# Mutational analysis of a minibinder designed against HpaR

The target was HpaR, the homoprotocatechuate degradation operon regulator from Alphaproteobacteria. The binding site centred on a helix bearing both basic and small nonpolar side chains, with neighbouring strands, loops and the end of another helix at its rim. All structures and outcomes described here were computed, and none was measured in the laboratory.

Target sequence: MRDFSQSLPMALLRTRESVMRHFRSSLRAHDLTEQQWRILRALAAAGEIEVTELARVAFLLGPSLSRILRDLEARRLIARRLQSSDLRRSIVSITARGVKLIGQVAPESEAIYAEITQRFGACKLAELQAMLQALEDCMQAMPATDDR

Starting 78-residue minibinder: SSRRYSRRQADELYDAFADYYERVNAGVPGAPRRFARHYERLRRAFASGDARAIRRAIRDAQPDIEDEAVDRLLRRVQ

Predicted starting complex, target first:
């Protein structure tokens, strides 16, 4: 049996956590969790997105997403509306306050990313990112039940 | 003689405009993306603290805003 820390899923999780710890002080300074930041970044890229799709792209379970959206809405960083063509579906959008927050955090995140790139090496980082994409493509091509 | 706002006043004014923008554009597809496209211009104008620059930036971001609404926003900081 593979050692717990050497299993592929655990190695990916541990590496992700090692990277994200460098962003925490910047996010905490803006009263943001990583999950809240992921939601805001997804919304900034899309402008608006249906809630089920938002859960998928942010890699969040429905109950977790509902709690996060309530918290962000209370801060006026996002807004929600019902989809006119299907009232069972909610559309989430970023507000002007949310855009301002993104504009404050994004440069800090880019500076941290630039330092990580310098320390690890730009070539090594590019190779790693290409290998991660190849692994993801391979896993998505493997037989599974459903890819929705 | 143009009015200048402190950094704190400019931040409060930005938030007041942001609330206005969300209210009048509620449910309008593309409005969040339109605001994001104007953000750097708005940020620079509000950082300047200059009322004329702020008014112009607000009008660029919300072209159909009435003069009275802009005046009301500017008065909320005092």
């Amino acid at each position: 049996m593979r050692d717990f820390s050497q299993s592929l899923p655990m190695a990916l999780l541990r590496t992700r956590e090692s990277v994200m710890r460098h962003f925490r002080s910047s996010l905490r300074a803006h009263d943001l969790t990583e999950q809240q930041w992921r939601i805001l970044r997804a919304l900034a890229a899309a402008g608006e997105i249906e809630v089920t799709e938002l859960a998928r792209v942010a890699f969040l379970l429905g109950p977790s997403l509902s709690r996060i959206l309530r918290d962000l809405e209370a801060r006026r960083l996002i807004a929600r509306r019902l989809q006119s063509s299907d009232l069972r579906r909610s559309i989430v959008s970023i507000t002007a306050r949310g855009v301002k927050l993104i504009g404050q955090v994004a440069p800090e995140s880019e500076a941290i990313y630039a330092e990580i790139t310098q320390r690890f090496g730009a070539c090594k980082l590019a190779e790693l990112q290409a290998m991660l994409q190849a692994l993801e493509d391979c896993m998505q091509a493997m037989p599974a039940t459903d890819d929705r | 003689s143009s009015r200048r706002y402190s950094r704190r006043q400019a931040d409060e004014l930005y938030d007041a405009f942001a609330d206005y923008y969300e209210r009048v554009n509620a449910g309008v597809p593309g409005a969040p993306r339109r605001f994001a496209r104007h953000y750097e211009r708005l940020r620079r104008a509000f950082a300047s603290g200059d009322a004329r620059a702020i008014r112009r930036a607000i009008r660029d971001a919300q072209p159909d805003i009435e003069d009275e609404a802009v005046d009301r926003l500017l008065r909320r900081v005092q």

In the starting model, acidic residues on binder helix 1 formed salt bridges: D11 with target K100, D15 with target R97 and K100, and D19 with target R76 and R97. Binder Y14, A18 and E22 lay along the same face. From binder helix 2, P32 met target G47 and S93, while F35 and Y39 together covered target A96, V99, K100 and G103.

Each design was made from, and compared with, the best sequence up to that point, called the parent. All mutations were in the binder, and target residues are identified as such.

## 1. D19Q/E22F

In helix 1, D19 had formed salt bridges with target R76 and R97, and E22 had rested against target T95. Predicted affinity fell sharply when they became glutamine and phenylalanine, and the binder could not be placed reliably. Removing negative charge beside a basic patch was a plausible cause, although the bulky ring may also have interfered.

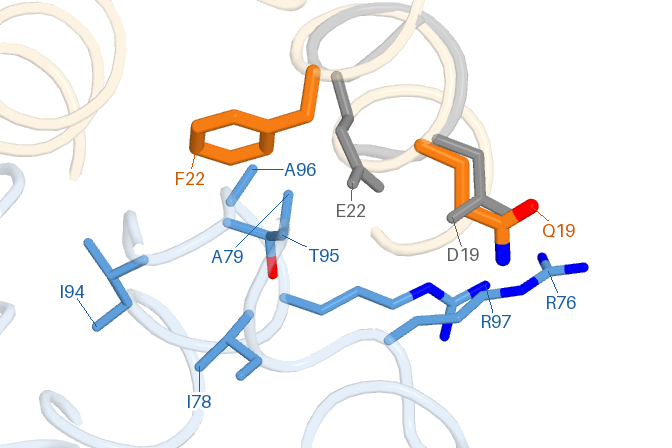
E22F and D19Q overlaid on the parent's pose, with old side chains in gray, new ones in orange and target residues, including R76, T95 and R97, in blue. Throughout, dashed lines are the polar contacts of just the one model drawn; some don't hold up in repeat predictions, and the text doesn't count them.

## 2. D15T/A36G

D15 in helix 1 had paired with target R97 and K100, whereas A36 in helix 2 had only grazed target V99. The design came out far behind in the prediction, with no dependable binding mode. Threonine cannot form the salt bridges and glycine tends to loosen helices, so either mutation could have been responsible.

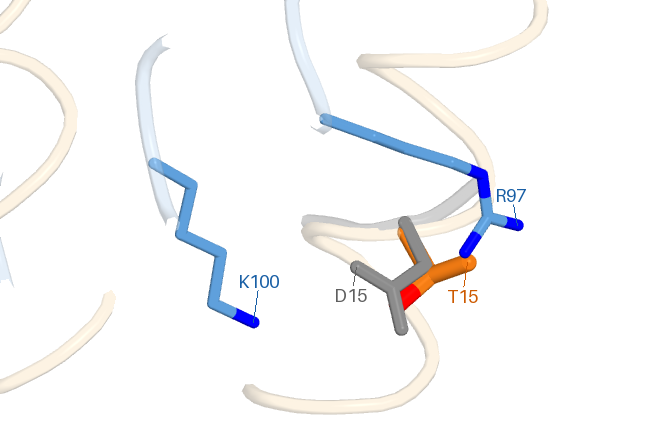
D15T superimposed on the parent's pose beside target R97 and K100.

## 3. E22N/F35L

This design placed a shorter, neutral amide at position 22, next to target T95, and replaced the helix 2 phenylalanine that covered target A96 and V99. Predicted binding was much weaker, and the geometry of the complex was uncertain. Leucine may have filled the nonpolar patch less well, but its effect could not be separated from the loss of the acid.

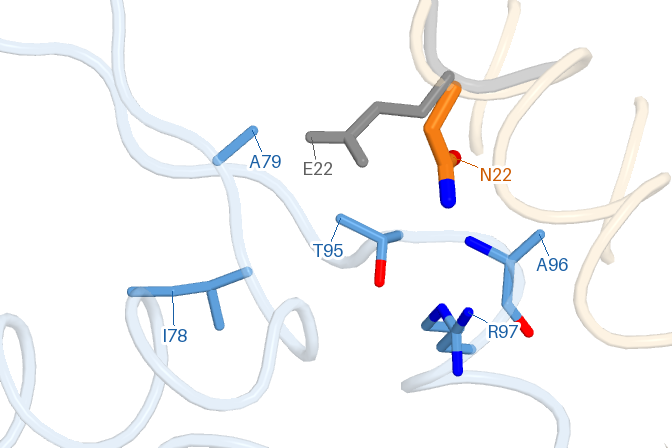
E22N laid over the parent's pose near target T95, A96 and R97.

## 4. P29Q/A36Q

Glutamine replaced loop residue P29, which had brushed target E48 and R81, and A36, which had lain just within reach of target V99. Predicted affinity fell, though less steeply than in the preceding designs. New contacts could not be assigned with confidence. A more flexible loop or crowding at position 36 might have accounted for the decline.

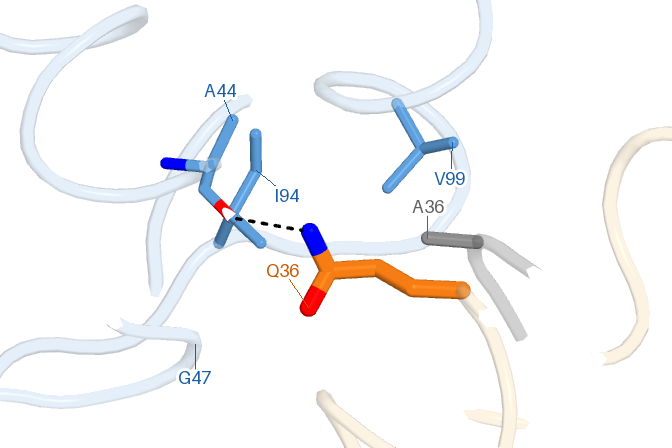
A36Q with target A44, G47, I94 and V99.

## 5. D19G/Y39R

D19 had engaged target R76 and R97, and Y39 in helix 2 had lain across target V99, K100 and G103. The mutations were predicted to destabilize the complex severely, and no convincing arrangement emerged. Removing an acid while adding an arginine probably suited this basic surface poorly, and the aromatic ring was lost as well.

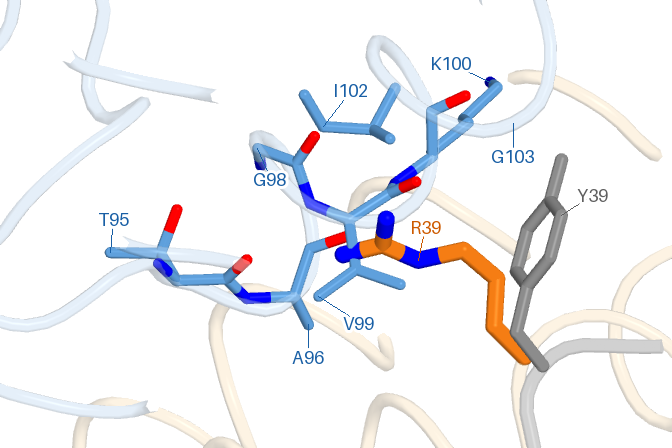
Y39R mapped onto the parent's pose near target V99, K100 and G103.

## 6. Y14M/E22D

In helix 1, Y14 had hydrogen-bonded to the backbone of target A96 and leaned on target K100, while E22 had touched target T95. With methionine and aspartate in their places, predicted affinity rose sharply, and this design became the parent.

M14 kept the contact with target K100 but gave up the hydrogen bond. D22 sat against target T95 and A96 and hydrogen-bonded to the backbone of target A96 and R97. In addition, binder A18 now reached target R97, and binder Y21 met target A96.

Backbone NH groups at the start of a helix often lack partners, and the shorter aspartate probably held its carboxylate at a suitable distance to cap them. Removing the tyrosine may have made room for this arrangement, but neither mutation was tested alone.

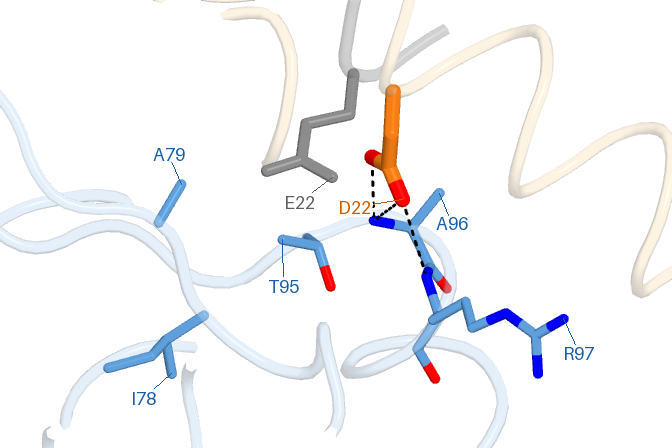
E22D beside target T95, A96 and R97.

## 7. M14T/D22N

In the new parent, M14 lay against target K100 and D22 bonded to the backbone of target A96 and R97. Changing them to threonine and asparagine made predicted binding far weaker and left the binder's placement unresolved. Threonine is short and less favourable in helices, and a neutral amide would probably cap the target helix less effectively than a carboxylate.

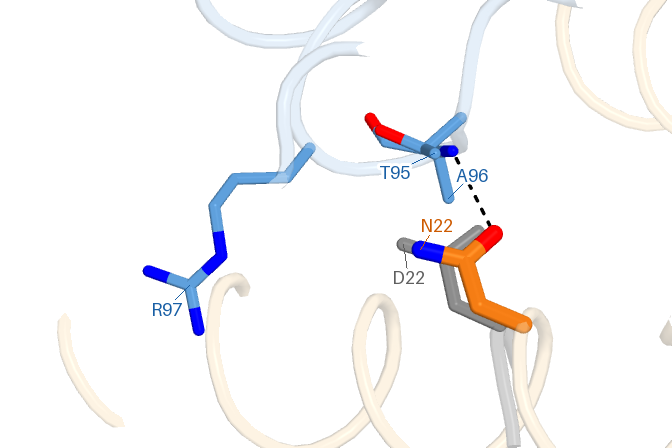
D22N next to target T95, A96 and R97.

## 8. A18Q/Y39D

A18 in helix 1 had fitted against target A96 and R97, and Y39 had spanned target V99, K100 and G103. This variant finished well behind the parent in the prediction and yielded no trustworthy pose. Glutamine may have been too large for the alanine's space, while aspartate, despite its complementary charge, offered little of the ring's packing surface.

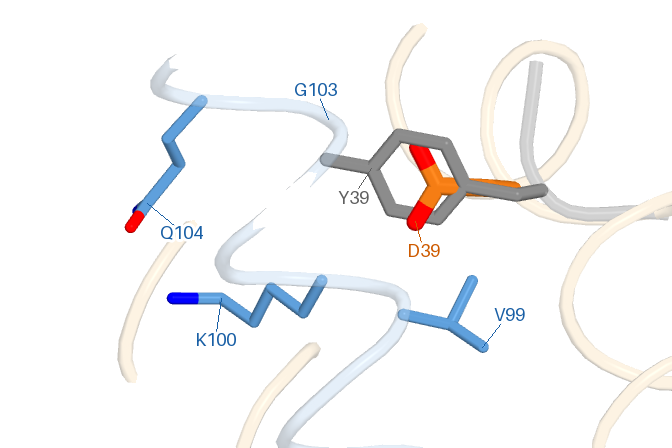
Y39D overlaid on the parent's pose with target V99, K100, G103 and Q104.

## 9. E40R/G49R

Arginine replaced E40 in helix 2 and G49 in a loop, neither of which had made persistent contact with the target. Predicted affinity dropped steeply. The arginines made no lasting contact either, so the interface contacts did not explain the result. Added positive charge near a basic site, or strain in the binder's loop, remained possible causes.

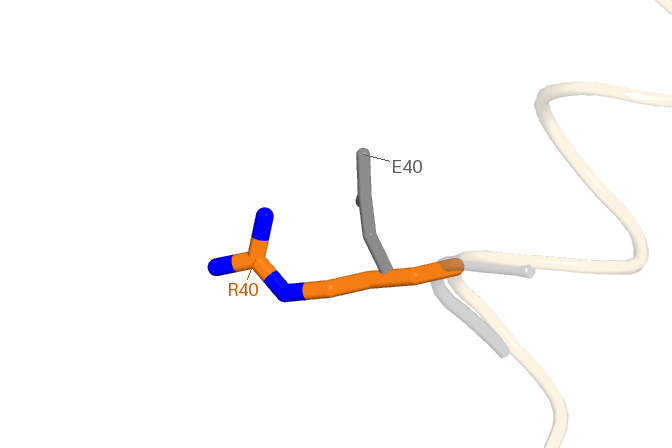
E40R, with no target residue near enough to be drawn.

## 10. D22N/A36L

The aspartate bonded to the backbone of target A96 and R97 became asparagine, and A36, which in this parent rested on target V99, became leucine. The pair was predicted to destabilize the complex greatly.

N22 kept its contact with target T95 and its hydrogen bond to target A96, but not the bond to target R97. L36 touched target A44 and V99. Binder Y21 lost target A96, and binder P32 shifted from target I94 to target G47. Incomplete capping, displacement of helix 2 by the larger leucine, or both may have been at fault.

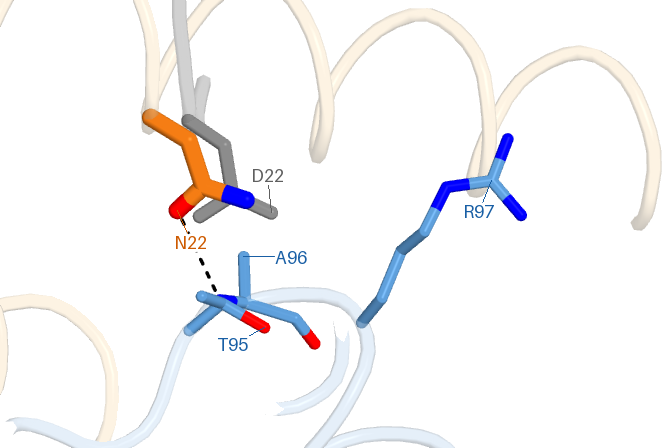
D22N shown against target T95, A96 and R97.

## 11. D11L/R33I

D11 in helix 1 had formed a salt bridge with target K100. R33 in helix 2 had hydrogen-bonded to the backbone of target A46 and touched target G47. Predicted binding was much weaker after their replacement.

L11 had no stable partner, and I33 retained only the contact with target G47. Binder D15 and A18 also stopped packing against target R97. The polar interactions at the edges of the site may therefore have helped to seat its centre.

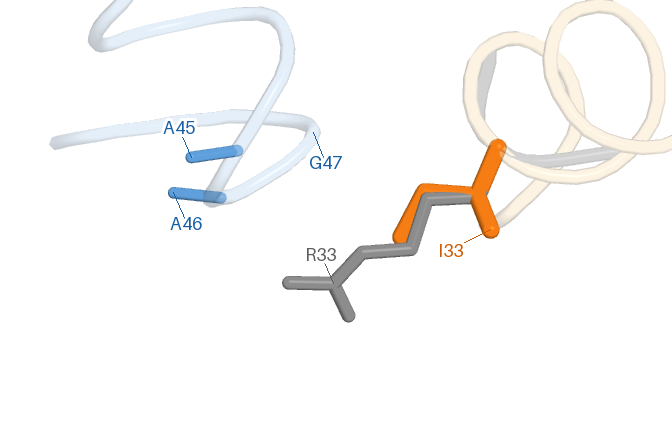
R33I beside target A45, A46 and G47.

## 12. D15Y/Y21M

In helix 1, D15 had lain against target R97 and K100, forming a salt bridge with the lysine, and Y21 had contacted target A96. The prediction put this design far behind, without a well-defined complex. A bulky, neutral ring probably fitted poorly between the basic side chains, although losing the aromatic contact at position 21 could also have mattered.

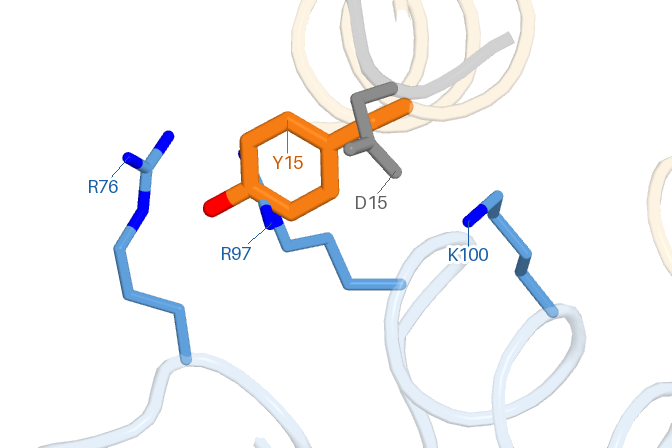
D15Y superimposed on the parent's pose near target R76, R97 and K100.

## 13. D22G/Y39R

These mutations removed the side chain bonded to the backbone of target A96 and R97 and exchanged the ring over target V99, K100 and G103 for arginine. Computed affinity fell by a wide margin, and no reliable orientation was found. Glycine could supply no side-chain cap, and, as in design 5, the arginine may have been repelled by target K100.

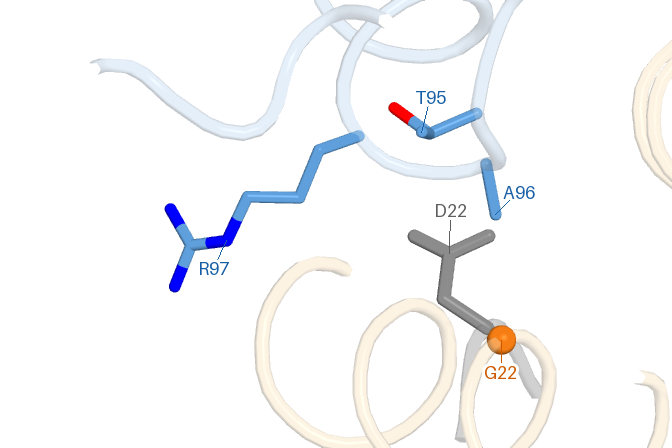
D22G laid over the parent's pose with target T95, A96 and R97.

## 14. F35M/A36N

Of these neighbours in helix 2, F35 had covered target A96 and V99, and A36 had touched target V99. Their replacement was predicted to be strongly destabilizing.

M35 reached the same residues as the phenylalanine, but N36 only skimmed target A44 and V99. Binder P32 again moved from target I94 to target G47. Design 10 had shown the same shift, which suggested that larger residues at position 36 altered the seating of helix 2. Flexible methionine may also have packed less firmly than the ring.

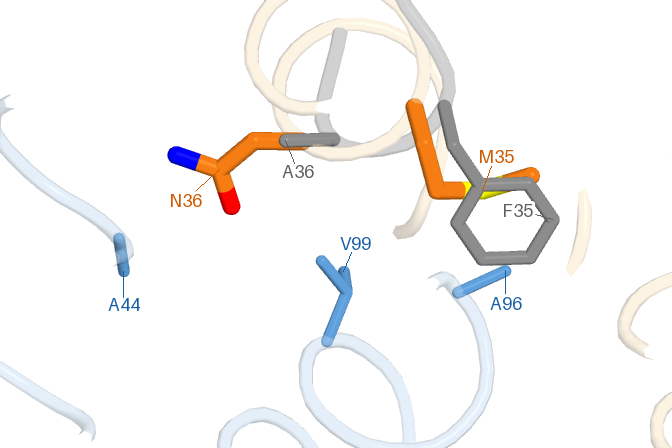
F35M and A36N with target A44, A96 and V99.

## 15. M14Y/D22N

This design restored the starting tyrosine where M14 met target K100, and neutralized D22 at the backbone of target A96 and R97. Predicted affinity fell greatly, and the interface could not be modelled with confidence. Asparagine 22 had now fared poorly alongside several different mutations, consistent with a need for aspartate, although the returning tyrosine may have contributed.

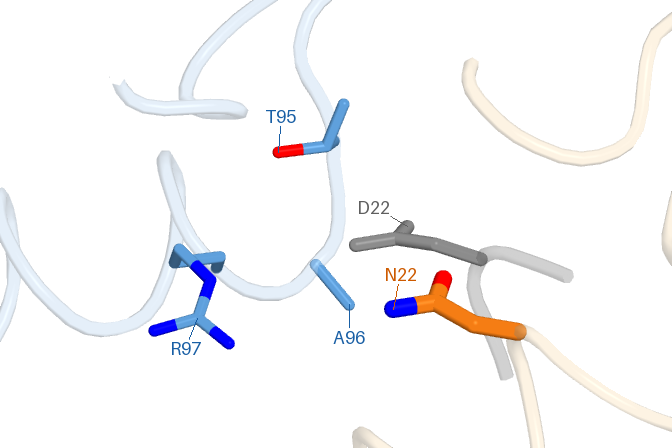
D22N in the vicinity of target T95, A96 and R97.

## 16. M14E/Y39T

Both original side chains had touched target K100, with Y39 extending over target V99 and G103 as well. Binding was predicted to be far weaker for the variant.

E14 kept the packing and added a salt bridge to target K100, but T39 made only glancing contact with target V99 and K100. Binder R33 lost its hydrogen bond to target A46, and binder A36 no longer rested on target V99. The new charge pair apparently could not offset a loosened helix 2.

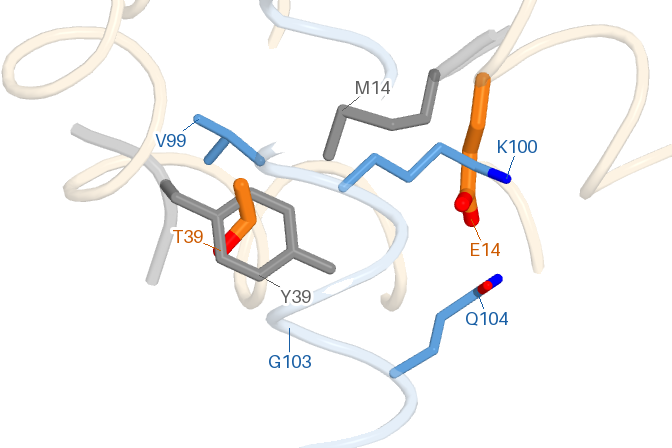
Y39T and M14E near target V99, K100, G103 and Q104.

## 17. A18Y/Y39F

A large ring replaced A18, which had nestled against target A96 and R97, and the tyrosine over target V99, K100 and G103 lost its hydroxyl. The design came out far behind in the prediction, with its binding mode in doubt. Crowding at position 18 seemed the simpler explanation and agreed with design 8, but a role for the hydroxyl was not excluded.

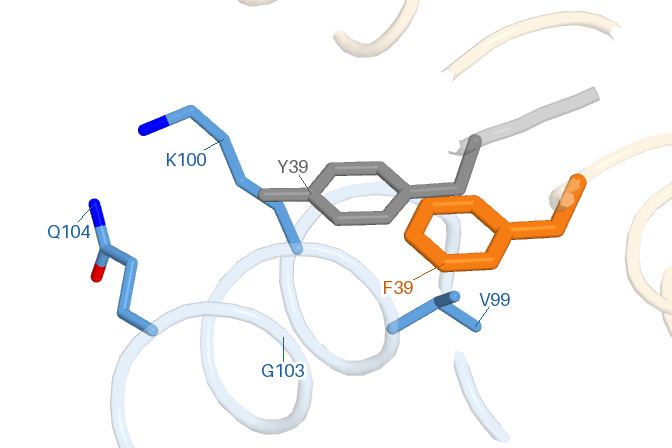
Y39F beside target V99, K100, G103 and Q104.

## 18. P32G/D50S

P32 in helix 2 had pressed against target I94, whereas loop residue D50 had made no sustained contact with the target. Predicted binding was stronger with glycine and serine, and this design became the parent.

G32 only brushed target I94 and V99, and S50 likewise found no steady partner, so their contacts did not account for the gain. Removing the rigid proline may have let helix 2 settle more comfortably, or serine may have suited the binder's loop.

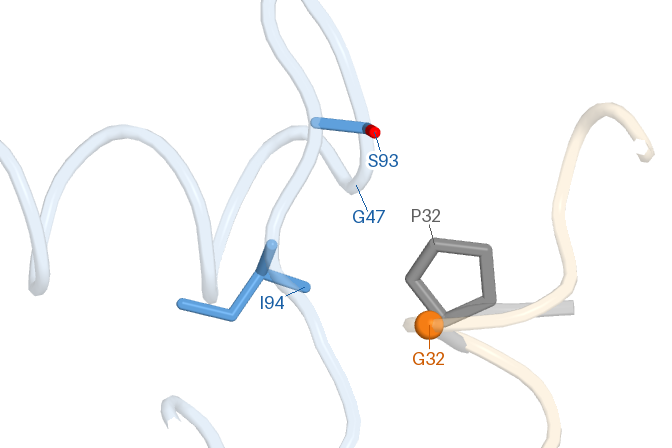
P32G with target G47, S93 and I94.

## 19. D22H/A36W

Aromatic side chains replaced D22, still bonded to the backbone of target A96 and R97, and A36, which abutted target V99. Predicted affinity fell sharply, no credible pose was obtained, and the parent was retained. Histidine probably could not reproduce the carboxylate cap, and tryptophan was likely too large for position 36.

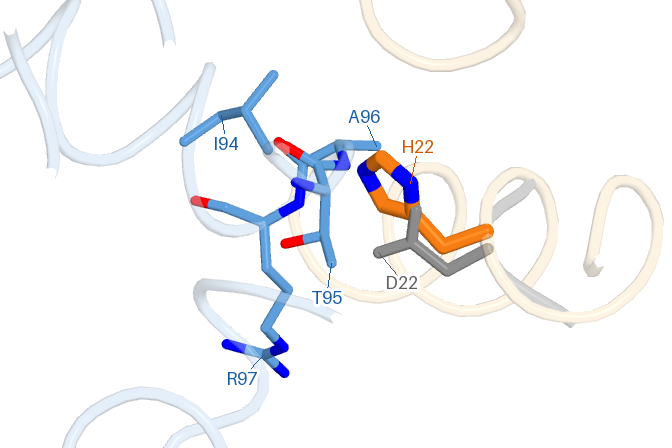
D22H overlaid on the parent's pose near target I94, T95, A96 and R97.

## Final design and preferences of the site

Design 18 was the best overall. It carried Y14M/E22D/P32G/D50S, had a confidently modelled interface and came out far ahead of the starting sequence in the prediction.

Final sequence: SSRRYSRRQADELMDAFADYYDRVNAGVPGAGRRFARHYERLRRAFASGSARAIRRAIRDAQPDIEDEAVDRLLRRVQ

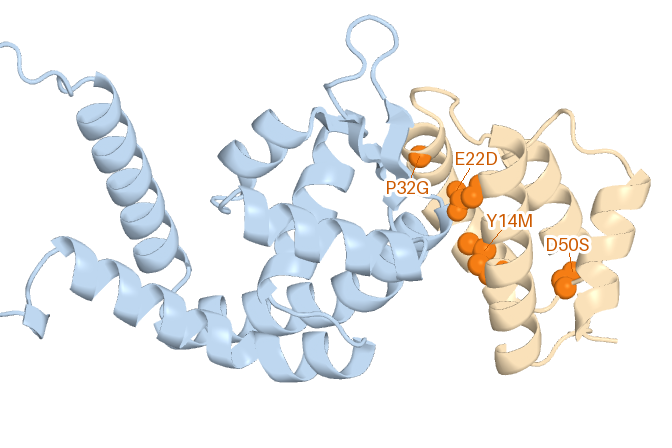
The final complex, with the target in pale blue, the binder in pale orange and side chains that differ from the start as orange spheres.

Because the mutations came in pairs, preferences at single positions remained inferences. On binder helix 1, the predictions favoured acids at 11, 15 and 19 facing target R97 and K100, and an aspartate at 22 capping the backbone of target A96 and R97. Packing came from methionine 14 against target K100, and from a small alanine at 18 and tyrosine 21 against target A96.

On binder helix 2, they favoured aromatic residues at 35 and 39 and alanine at 36 around target V99, with arginine 33 bonding to the backbone of target A45 and A46. Glycine 32 and serine 50 were preferred as a pair, and loop proline 29 rested on target R81.

The changes to avoid, according to the predictions, were removing interface acids, adding positive charge, enlarging binder positions 18 or 36, and trading the aromatic rings of helix 2 for smaller or polar side chains.